# Reading a minibinder's interface with a ThiamineS protein

The target is a ThiamineS protein from Actinomycetes, or possibly one domain of it.

Target sequence: MASDPGENRSSATPVTVRFWAAARAAAGVTEAGVSAATVGEARAELVRRIPDLEPLLPLCSVLVDGVRADVDHPLTPGSVIEVLPPFAGG

The site spans strand residues including R18, W20, L63, E82 and L84, the helix residue R24, and loops containing T30, G66, R68 and F87. Facing it is a 94-residue minibinder.

Starting binder: GVAQVEINLQVDEDGNINLGAFFFDSDGEALYMDKVTIPLDSDPEEVEKRVNEFLAKVKELIKDKPDVEVFAVVEEDDSENVKLAISLIKSFIQ

Predicted structure:
């Protein structure tokens, strides 16, 4: 009797991505789960799954657990990535 | 330092109001954010209290920066609690 792994969480870390404003509209959902080791990997996976994000996502601000993060920022299990489109004032 | 604040409100798929404040520098780079989650089915008095408390935190964080611009991006919803929260946000930024 093999233990059922259920959700086979790979070497990449399972995290939640939350979309705001125009990024939410482009994503079609408020949140998406991704498995990735860095912000950049999470972005690449999001574009692969939701192609409408491709023109917008590079312009978005990205925060991990409430703090600005660069593309190589590492992710930990349960991290929340907040995606906010460019400041509308422009 | 903080030059702009963007207040965002949305309802998630779990039936919660997510009210976020995003803080940007003068180059438009996001610095940090804070968020409060309020169940959509809360009493209206609780919604008003929690929204006003959150906005007061934002005001306190920028009180020494008189040139900070504050903007709102909100998503309309038929819920009276969402309408209430939006009205409070609009009063805050006027």
């Amino acid at each position: 009797m093999a233990s059922d792994p259920g959700e086979n969480r790979s070497s990449a870390t399972p995290v939640t991505v939350r979309f705001w404003a125009a990024a939410r509209a482009a994503a079609g959902v408020t949140e998406a789960g991704v498995s990735a080791a860095t912000v950049g990997e999470a972005r690449a996976e999001l574009v692969r799954r939701i192609p409408d994000l491709e023109p917008l996502l590079p312009l978005c601000s990205v925060l991990v657990d409430g703090v600005r993060a660069d593309v190589d920022h590492p992710l930990t299990p349960g991290s929340v990535i907040e995606v906010l489109p460019p400041f509308a004032g422009g | 330092g903080v030059a702009q604040v963007e207040i965002n409100l949305q309802v998630d798929e779990d039936g919660n109001i997510n009210l976020g404040a995003f803080f940007f520098d003068s180059d438009g780079e996001a610095l940090y954010m804070d968020k409060v989650t309020i169940p959509l089915d809360s009493d209206p008095e609780e919604v008003e209290k929690r929204v006003n408390e959150f906005l007061a935190k934002v005001k306190e964080l920028i009180k020494d920066k008189p040139d900070v611009e504050v903007f709102a991006v909100v998503e309309e919803d038929d819920s009276e609690n969402v309408k209430l929260a939006i009205s409070l946000i609009k009063s805050f930024i006027q």

All structures and effects here are computed by comparing modelled interfaces, and none is measured. Each step mutates the binder and is judged against the parent, the best design so far.

## Step 1

What happens with Q to A at position 4 and N to H at position 8, both in strand 1?

Result: The pair is predicted to be advantageous, and this design becomes the parent. Alanine keeps glutamine's contact with target F87. Asparagine lay against target W20, while histidine also reaches L84, so its flat ring may cover this hydrophobic surface better. Binder E75 loses its packing against target R24 but keeps their salt bridge. Neither mutation can take the credit alone.

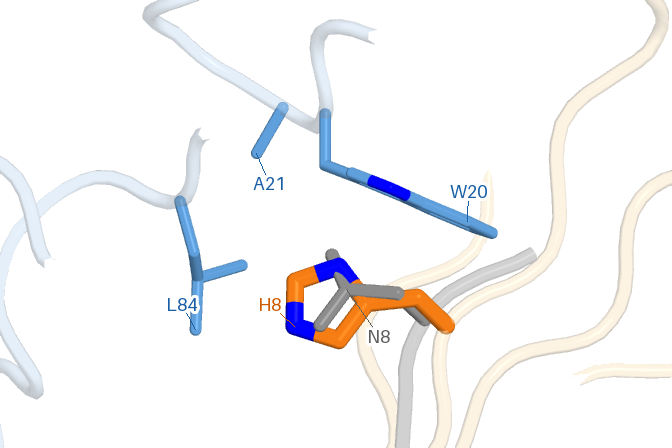
N to H at position 8 near target W20, A21 and L84, with the old side chain gray, the new one orange and target residues blue. Here and below, any dashes link polar atoms that lie close in one sampled model; the text counts only contacts that most of the models share.

## Step 2

How does the design respond to E to R at position 6, in strand 1, and L to E at position 31, in strand 3?

Result: The combination is predicted to be severely damaging. In the parent, binder E6 rests against target F87, and binder L31 forms a backbone hydrogen bond with target R68. The variant has no reliable placement, so the charge reversal and the loss of leucine cannot be weighed separately.

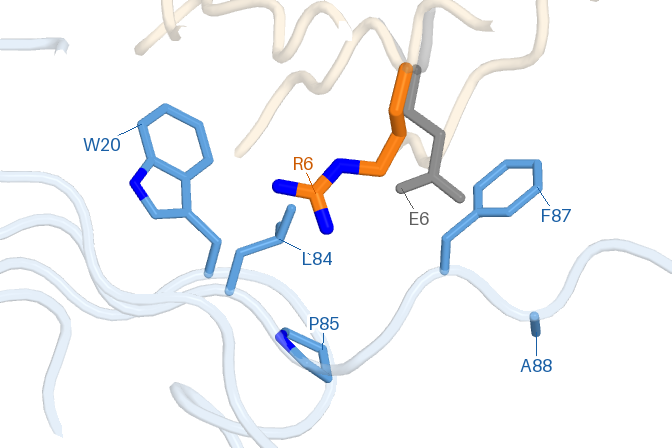
E to R at position 6, overlaid on the parent's pose, near target W20, L84, F87 and A88.

## Step 3

What about E to S at position 45, in helix 1?

Result: This mutation is predicted to be tolerated, with no real change, and the parent stays. Neither side chain makes a lasting contact with the target, which probably explains the indifference.

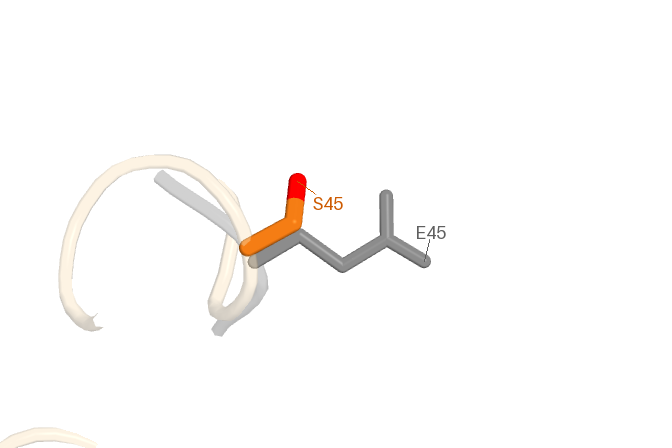
E to S at position 45, with no target residue close enough to draw.

## Step 4

What does F to Y at position 24, in strand 2, do?

Result: The added hydroxyl is predicted to be damaging. Both rings lie against target L84 and F87, but binder H8 now loses target L84, and binder F22 loses target L63. A polar tip may fit poorly in this hydrophobic cluster and disturb its neighbours.

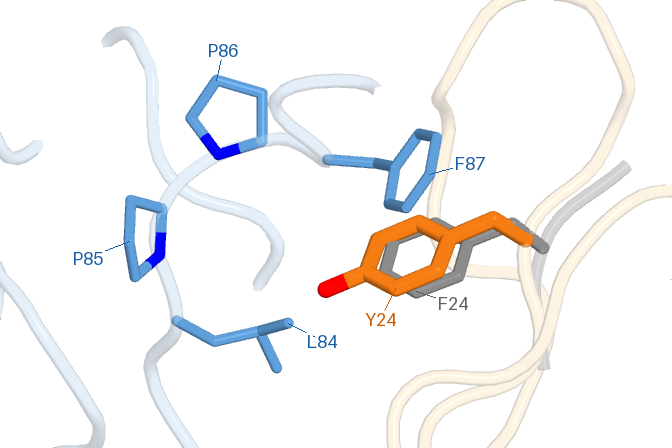
F to Y at position 24 near target L84, P85, P86 and F87.

## Step 5

What follows from Q to F at position 10, in strand 1, and M to Y at position 33, in strand 3?

Result: Together they are predicted to be strongly damaging. Phenylalanine still touches target W20 and R24 and adds T30, but cannot make glutamine's hydrogen bond to the target F19 backbone. Binder V11 also loses its backbone bond to target R24. Tyrosine keeps methionine's contacts and adds a hydrogen bond to target E82, and binder N18 gains one to target R18. The lost bonds may matter more than the new ones, though neither mutation is isolated.

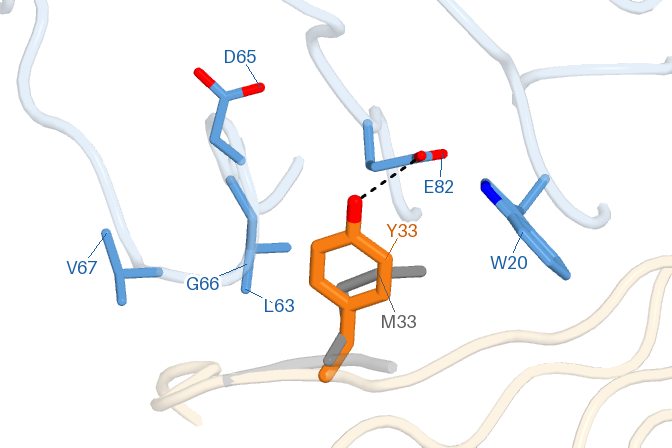
M to Y at position 33 near target W20, L63, G66 and E82.

## Step 6

Suppose we make E to V at position 6 and F to V at position 71, in strands 1 and 4?

Result: The prediction is again strongly damaging. Both positions touch target F87 before and after, so the contacts alone do not explain it. Short, branched valines may cover that ring less fully or support the binder's fold less well.

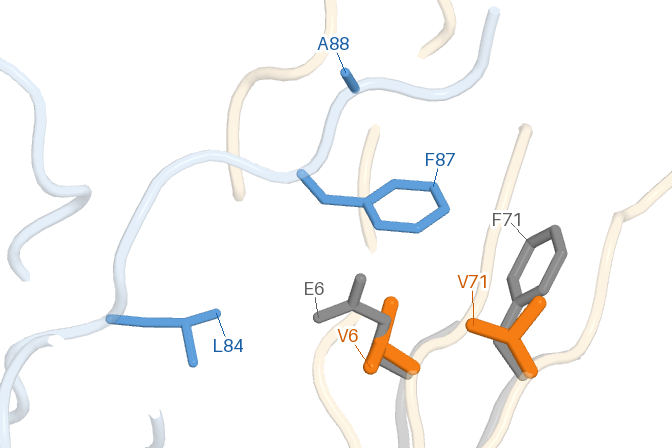
E to V at position 6 and F to V at position 71 near target L84, F87 and A88.

## Step 7

How does E to Y at position 29, in a loop, fare?

Result: Tyrosine is predicted to be tolerated, leaving the parent in place. Glutamate's salt bridge with target R68 gives way to a hydrogen bond from the binder backbone. Binder D25 takes up a salt bridge with that arginine, and binder G28 and A30 gain backbone bonds to target F87 and S61, respectively. These may offset the loss.

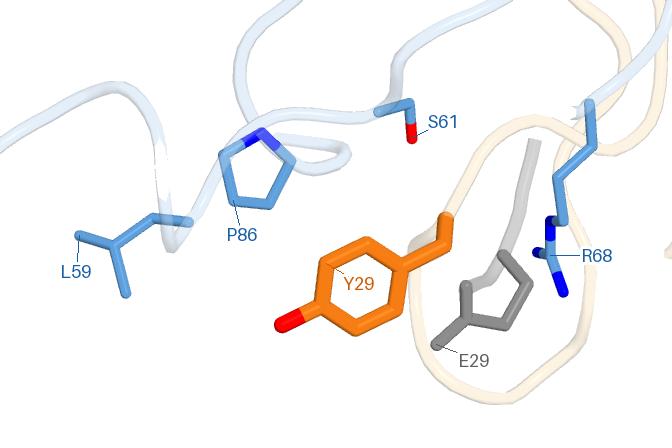
E to Y at position 29 near target L59, S61, R68 and P86.

## Step 8

What if N to L at position 18, in strand 2, accompanies E to Q at position 29?

Result: The pair is predicted to be tolerated, without gain, and is not kept. Leucine sits against target W20 as asparagine did. Glutamine touches target R68 without a salt bridge, and binder Q10 gains a hydrogen bond to the target A21 backbone. Extra hydrophobicity beside the tryptophan brings no evident benefit in this pairing.

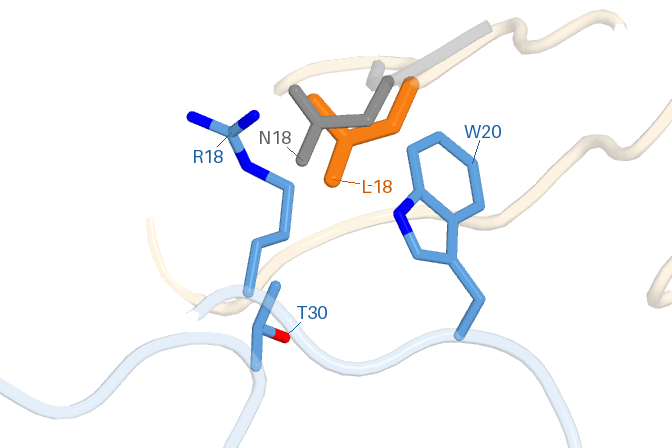
N to L at position 18 near target R18, W20 and T30.

## Step 9

What comes of A to L at position 4 and Y to V at position 32, in strand 3?

Result: These mutations are predicted to be damaging. Although larger, leucine loses alanine's contact with target F87. Position 32 only grazes target L63 and G66 with either side chain. The cost could lie in the lost contact or in poorer support for strand 3, since valine is much smaller than tyrosine.

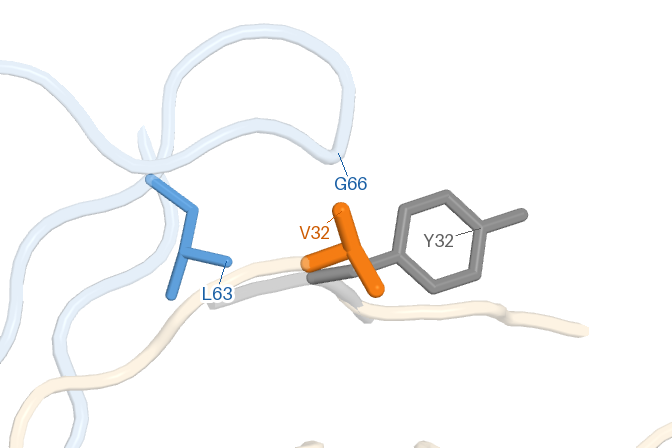
Y to V at position 32 near target L63 and G66.

## Step 10

And E to L at position 29, on its own?

Result: The change is predicted to be tolerated, and the parent is unchanged. As with tyrosine, the backbone at position 29 bonds to target R68 while binder D25 supplies the salt bridge. The binder A30 backbone also bonds to that arginine, which seems able to find alternative partners along the loop.

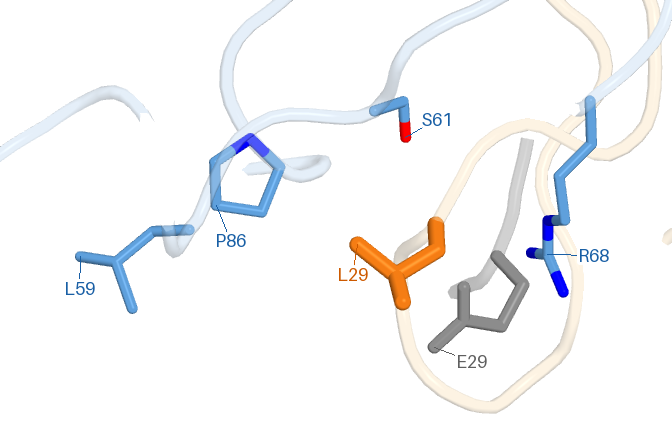
E to L at position 29 near target L59, S61, R68 and P86.

## Step 11

What should we expect from L to Q at position 31 and E to K at position 75, in strand 4?

Result: A severely damaging effect is predicted. The parent has a backbone bond from position 31 to target R68 and a salt bridge from position 75 to target R24, whereas the variant cannot be placed with confidence. Lysine could repel R24, but the loss of leucine may equally be responsible.

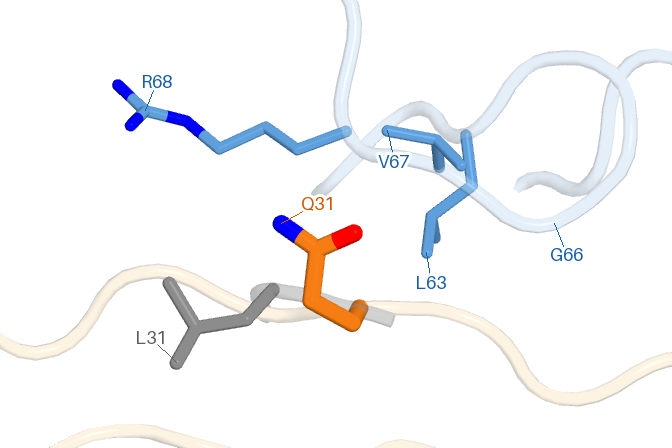
L to Q at position 31, overlaid on the parent's pose, near target L63, G66, V67 and R68.

## Step 12

What does L to N at position 31 do alone?

Result: This single mutation is predicted to be severely damaging. The binder shifts, and the backbone bond to target R68 disappears. Binder A4 and E6 leave target F87 and binder H8 leaves target L84, while binder V73 meets target W20. Why should a side chain matter to a backbone bond? Hydrophobic leucine may hold strand 3 in position, which would fit the results for glutamate and glutamine too.

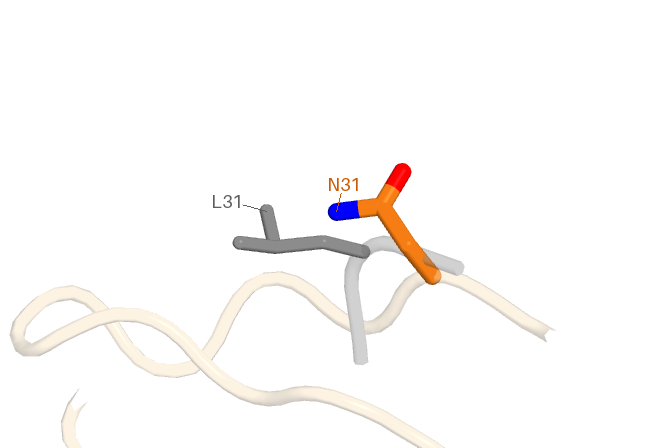
L to N at position 31, with the old binder overlaid on the new pose and no target residue close enough to draw.

## Step 13

What is the effect of A to G at position 30, in the loop before strand 3?

Result: Removing the methyl group is predicted to be strongly damaging. Alanine only brushes target S61, L63 and R68, and glycine even gains a backbone hydrogen bond to S61, so the contacts do not explain the outcome. Glycine's flexibility may loosen the loop leading into binder L31.

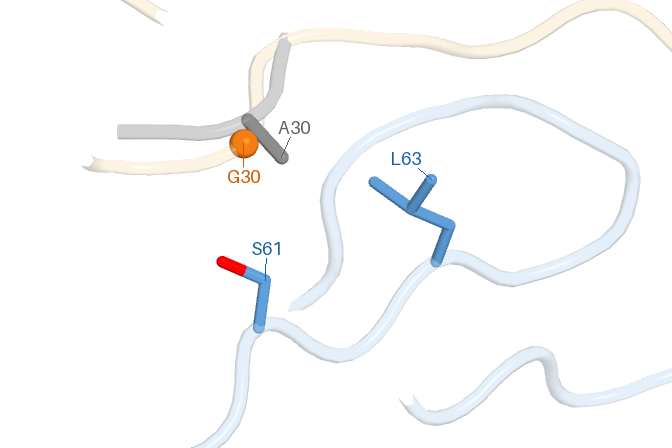
A to G at position 30 near target S61 and L63.

## Step 14

Where does K to S at position 35, in strand 3, lead?

Result: Serine is predicted to be advantageous, and this design becomes the parent. Lysine lay against target R18, bringing positive charges together. Serine instead hydrogen-bonds to that arginine and touches target W20, while binder Q10 gains a bond to the target A21 backbone. Exchanging repulsion for a small, neutral hydrogen-bond partner plausibly explains the gain.

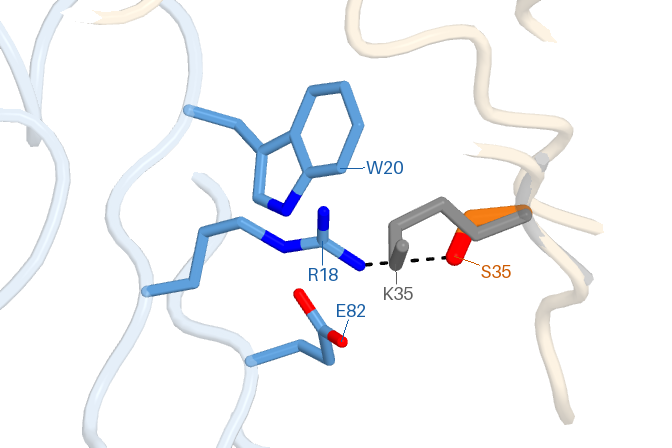
K to S at position 35 near target R18, W20 and E82.

## Step 15

What happens with E to R at position 6 and G to L at position 20, in strand 2?

Result: The two are predicted to be severely damaging. In the parent, binder E6 touches target F87 and hydrogen-bonds to the target A88 backbone, while binder G20 skims target W20. No dependable pose emerges for the variant. Leucine may crowd the tryptophan, but arginine also featured in step 2, so either could be the cause.

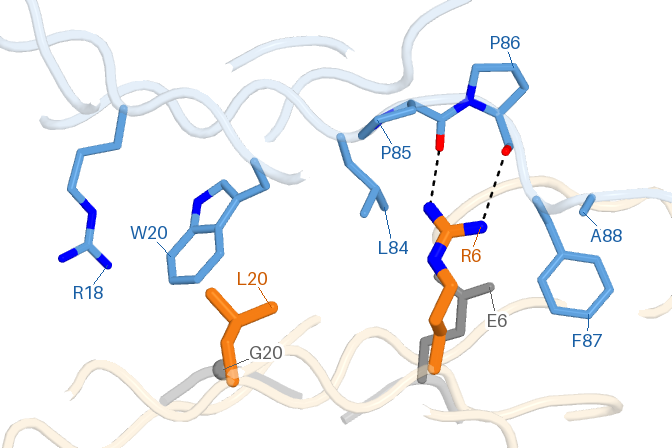
E to R at position 6 and G to L at position 20 near target R18, W20, L84, F87 and A88.

## Step 16

How do E to Q at position 29 and F to Y at position 71 fare together?

Result: They are predicted to be tolerated, with no advance on the parent. Glutamine replaces the salt bridge to target R68 with a hydrogen bond. Tyrosine retains phenylalanine's contacts with target F87, G89 and G90, suggesting more room for a hydroxyl here than at binder position 24.

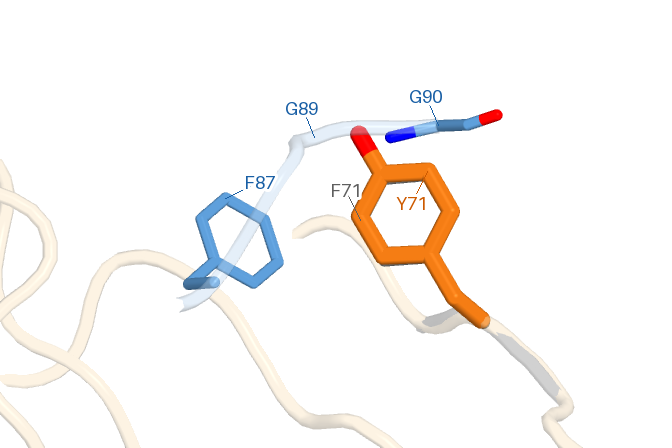
F to Y at position 71 near target F87, G89 and G90.

## Step 17

What about Y to W at position 32 with E to M at position 75?

Result: This pair is predicted to be tolerated, and the parent stands. Tryptophan, like tyrosine, lightly touches target L63, G66 and V67. Methionine lies against target R24 in place of the salt bridge. Binder E6 and Q10 lose their bonds to the target A88 and A21 backbones, respectively, so these bonds and the bridge appear dispensable in this combination.

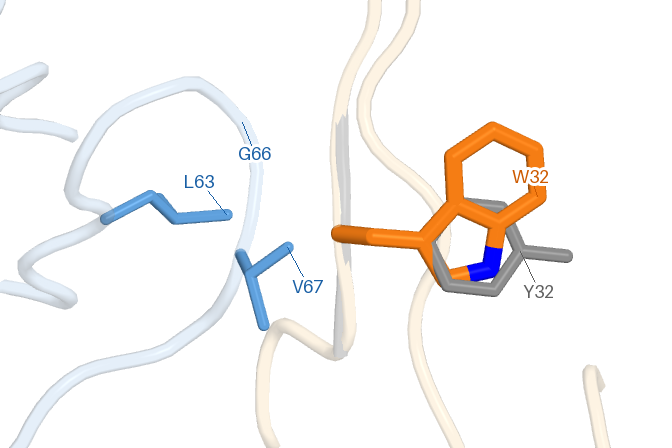
Y to W at position 32 near target L63, G66 and V67.

## Step 18

What follows from A to N at position 30 and L to D at position 31?

Result: The prediction is severely damaging. The binder adopts a different pose, losing alanine's light contacts and leucine's backbone bond to target R68. Neither new residue holds a contact with the target. This fits the sensitivity of both positions in steps 12 and 13.

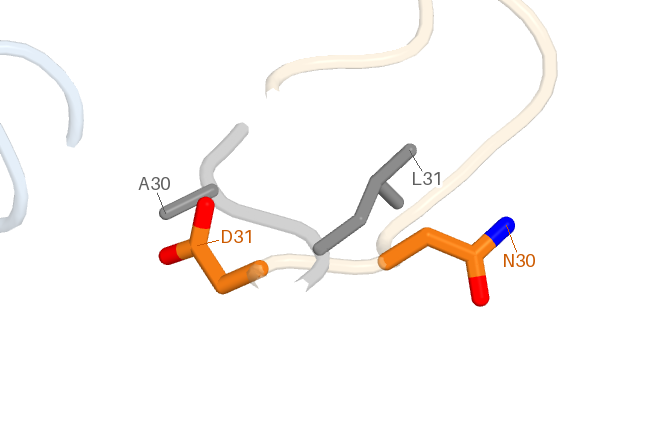
A to N at position 30 and L to D at position 31, with the old binder overlaid on the new pose and no target residue close enough to draw.

## Step 19

What do E to L at position 13, in a loop, and M to S at position 33 do?

Result: The combination is predicted to be damaging. Leucine loses glutamate's contact with target V29 and T30, including hydrogen bonds to the T30 side chain and backbone. Serine keeps target L63 and the backbone bond to target G66, but gives up methionine's reach to target W20 and E82. Binder F22 and S35 pick up target E82, apparently without making up the loss. Either mutation could be responsible.

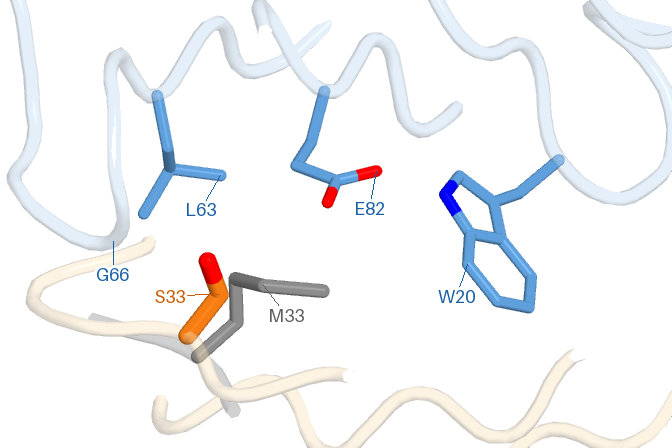
M to S at position 33 near target W20, L63, G66 and E82.

## What the predictions favor

The best design comes from step 14 and is predicted to be far better than the start, with a confidently modelled interface. It carries Q to A at position 4, N to H at position 8 and K to S at position 35.

Final binder: GVAAVEIHLQVDEDGNINLGAFFFDSDGEALYMDSVTIPLDSDPEEVEKRVNEFLAKVKELIKDKPDVEVFAVVEEDDSENVKLAISLIKSFIQ

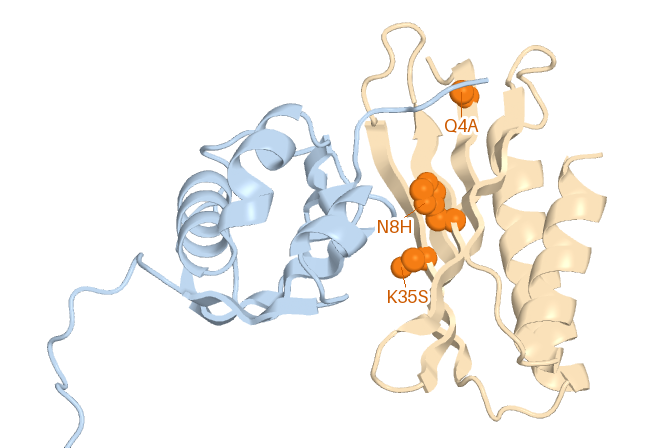
The final complex, with the target pale blue, the binder pale orange and side chains that differ from the start as orange spheres.

The predictions favor covering target W20, L63, L84 and F87 with rings and hydrophobic side chains: binder H8, F22, F24, M33 and F71, with a small A4 alongside. Position 24 prefers phenylalanine to tyrosine, while 71 accepts either. Opposite target R18, position 35 does better with small, neutral serine than with lysine.

They also favor preserving the backbone bonds from binder positions 31 and 33 to target R68 and G66. Keep alanine at 30 and leucine at 31, avoiding glycine at the first and polar residues at the second. Binder E6, Q10 and E13 supply hydrogen bonds to the target backbone and are best retained, as is G20 beside target W20, though the evidence for these comes only from paired mutations.

Binder positions 29 and 45 are permissive, and 75 accepts methionine in the pairing tried. Avoid positive charges facing the target's arginines, and do not expect an extra hydrogen bond alone to improve predicted binding.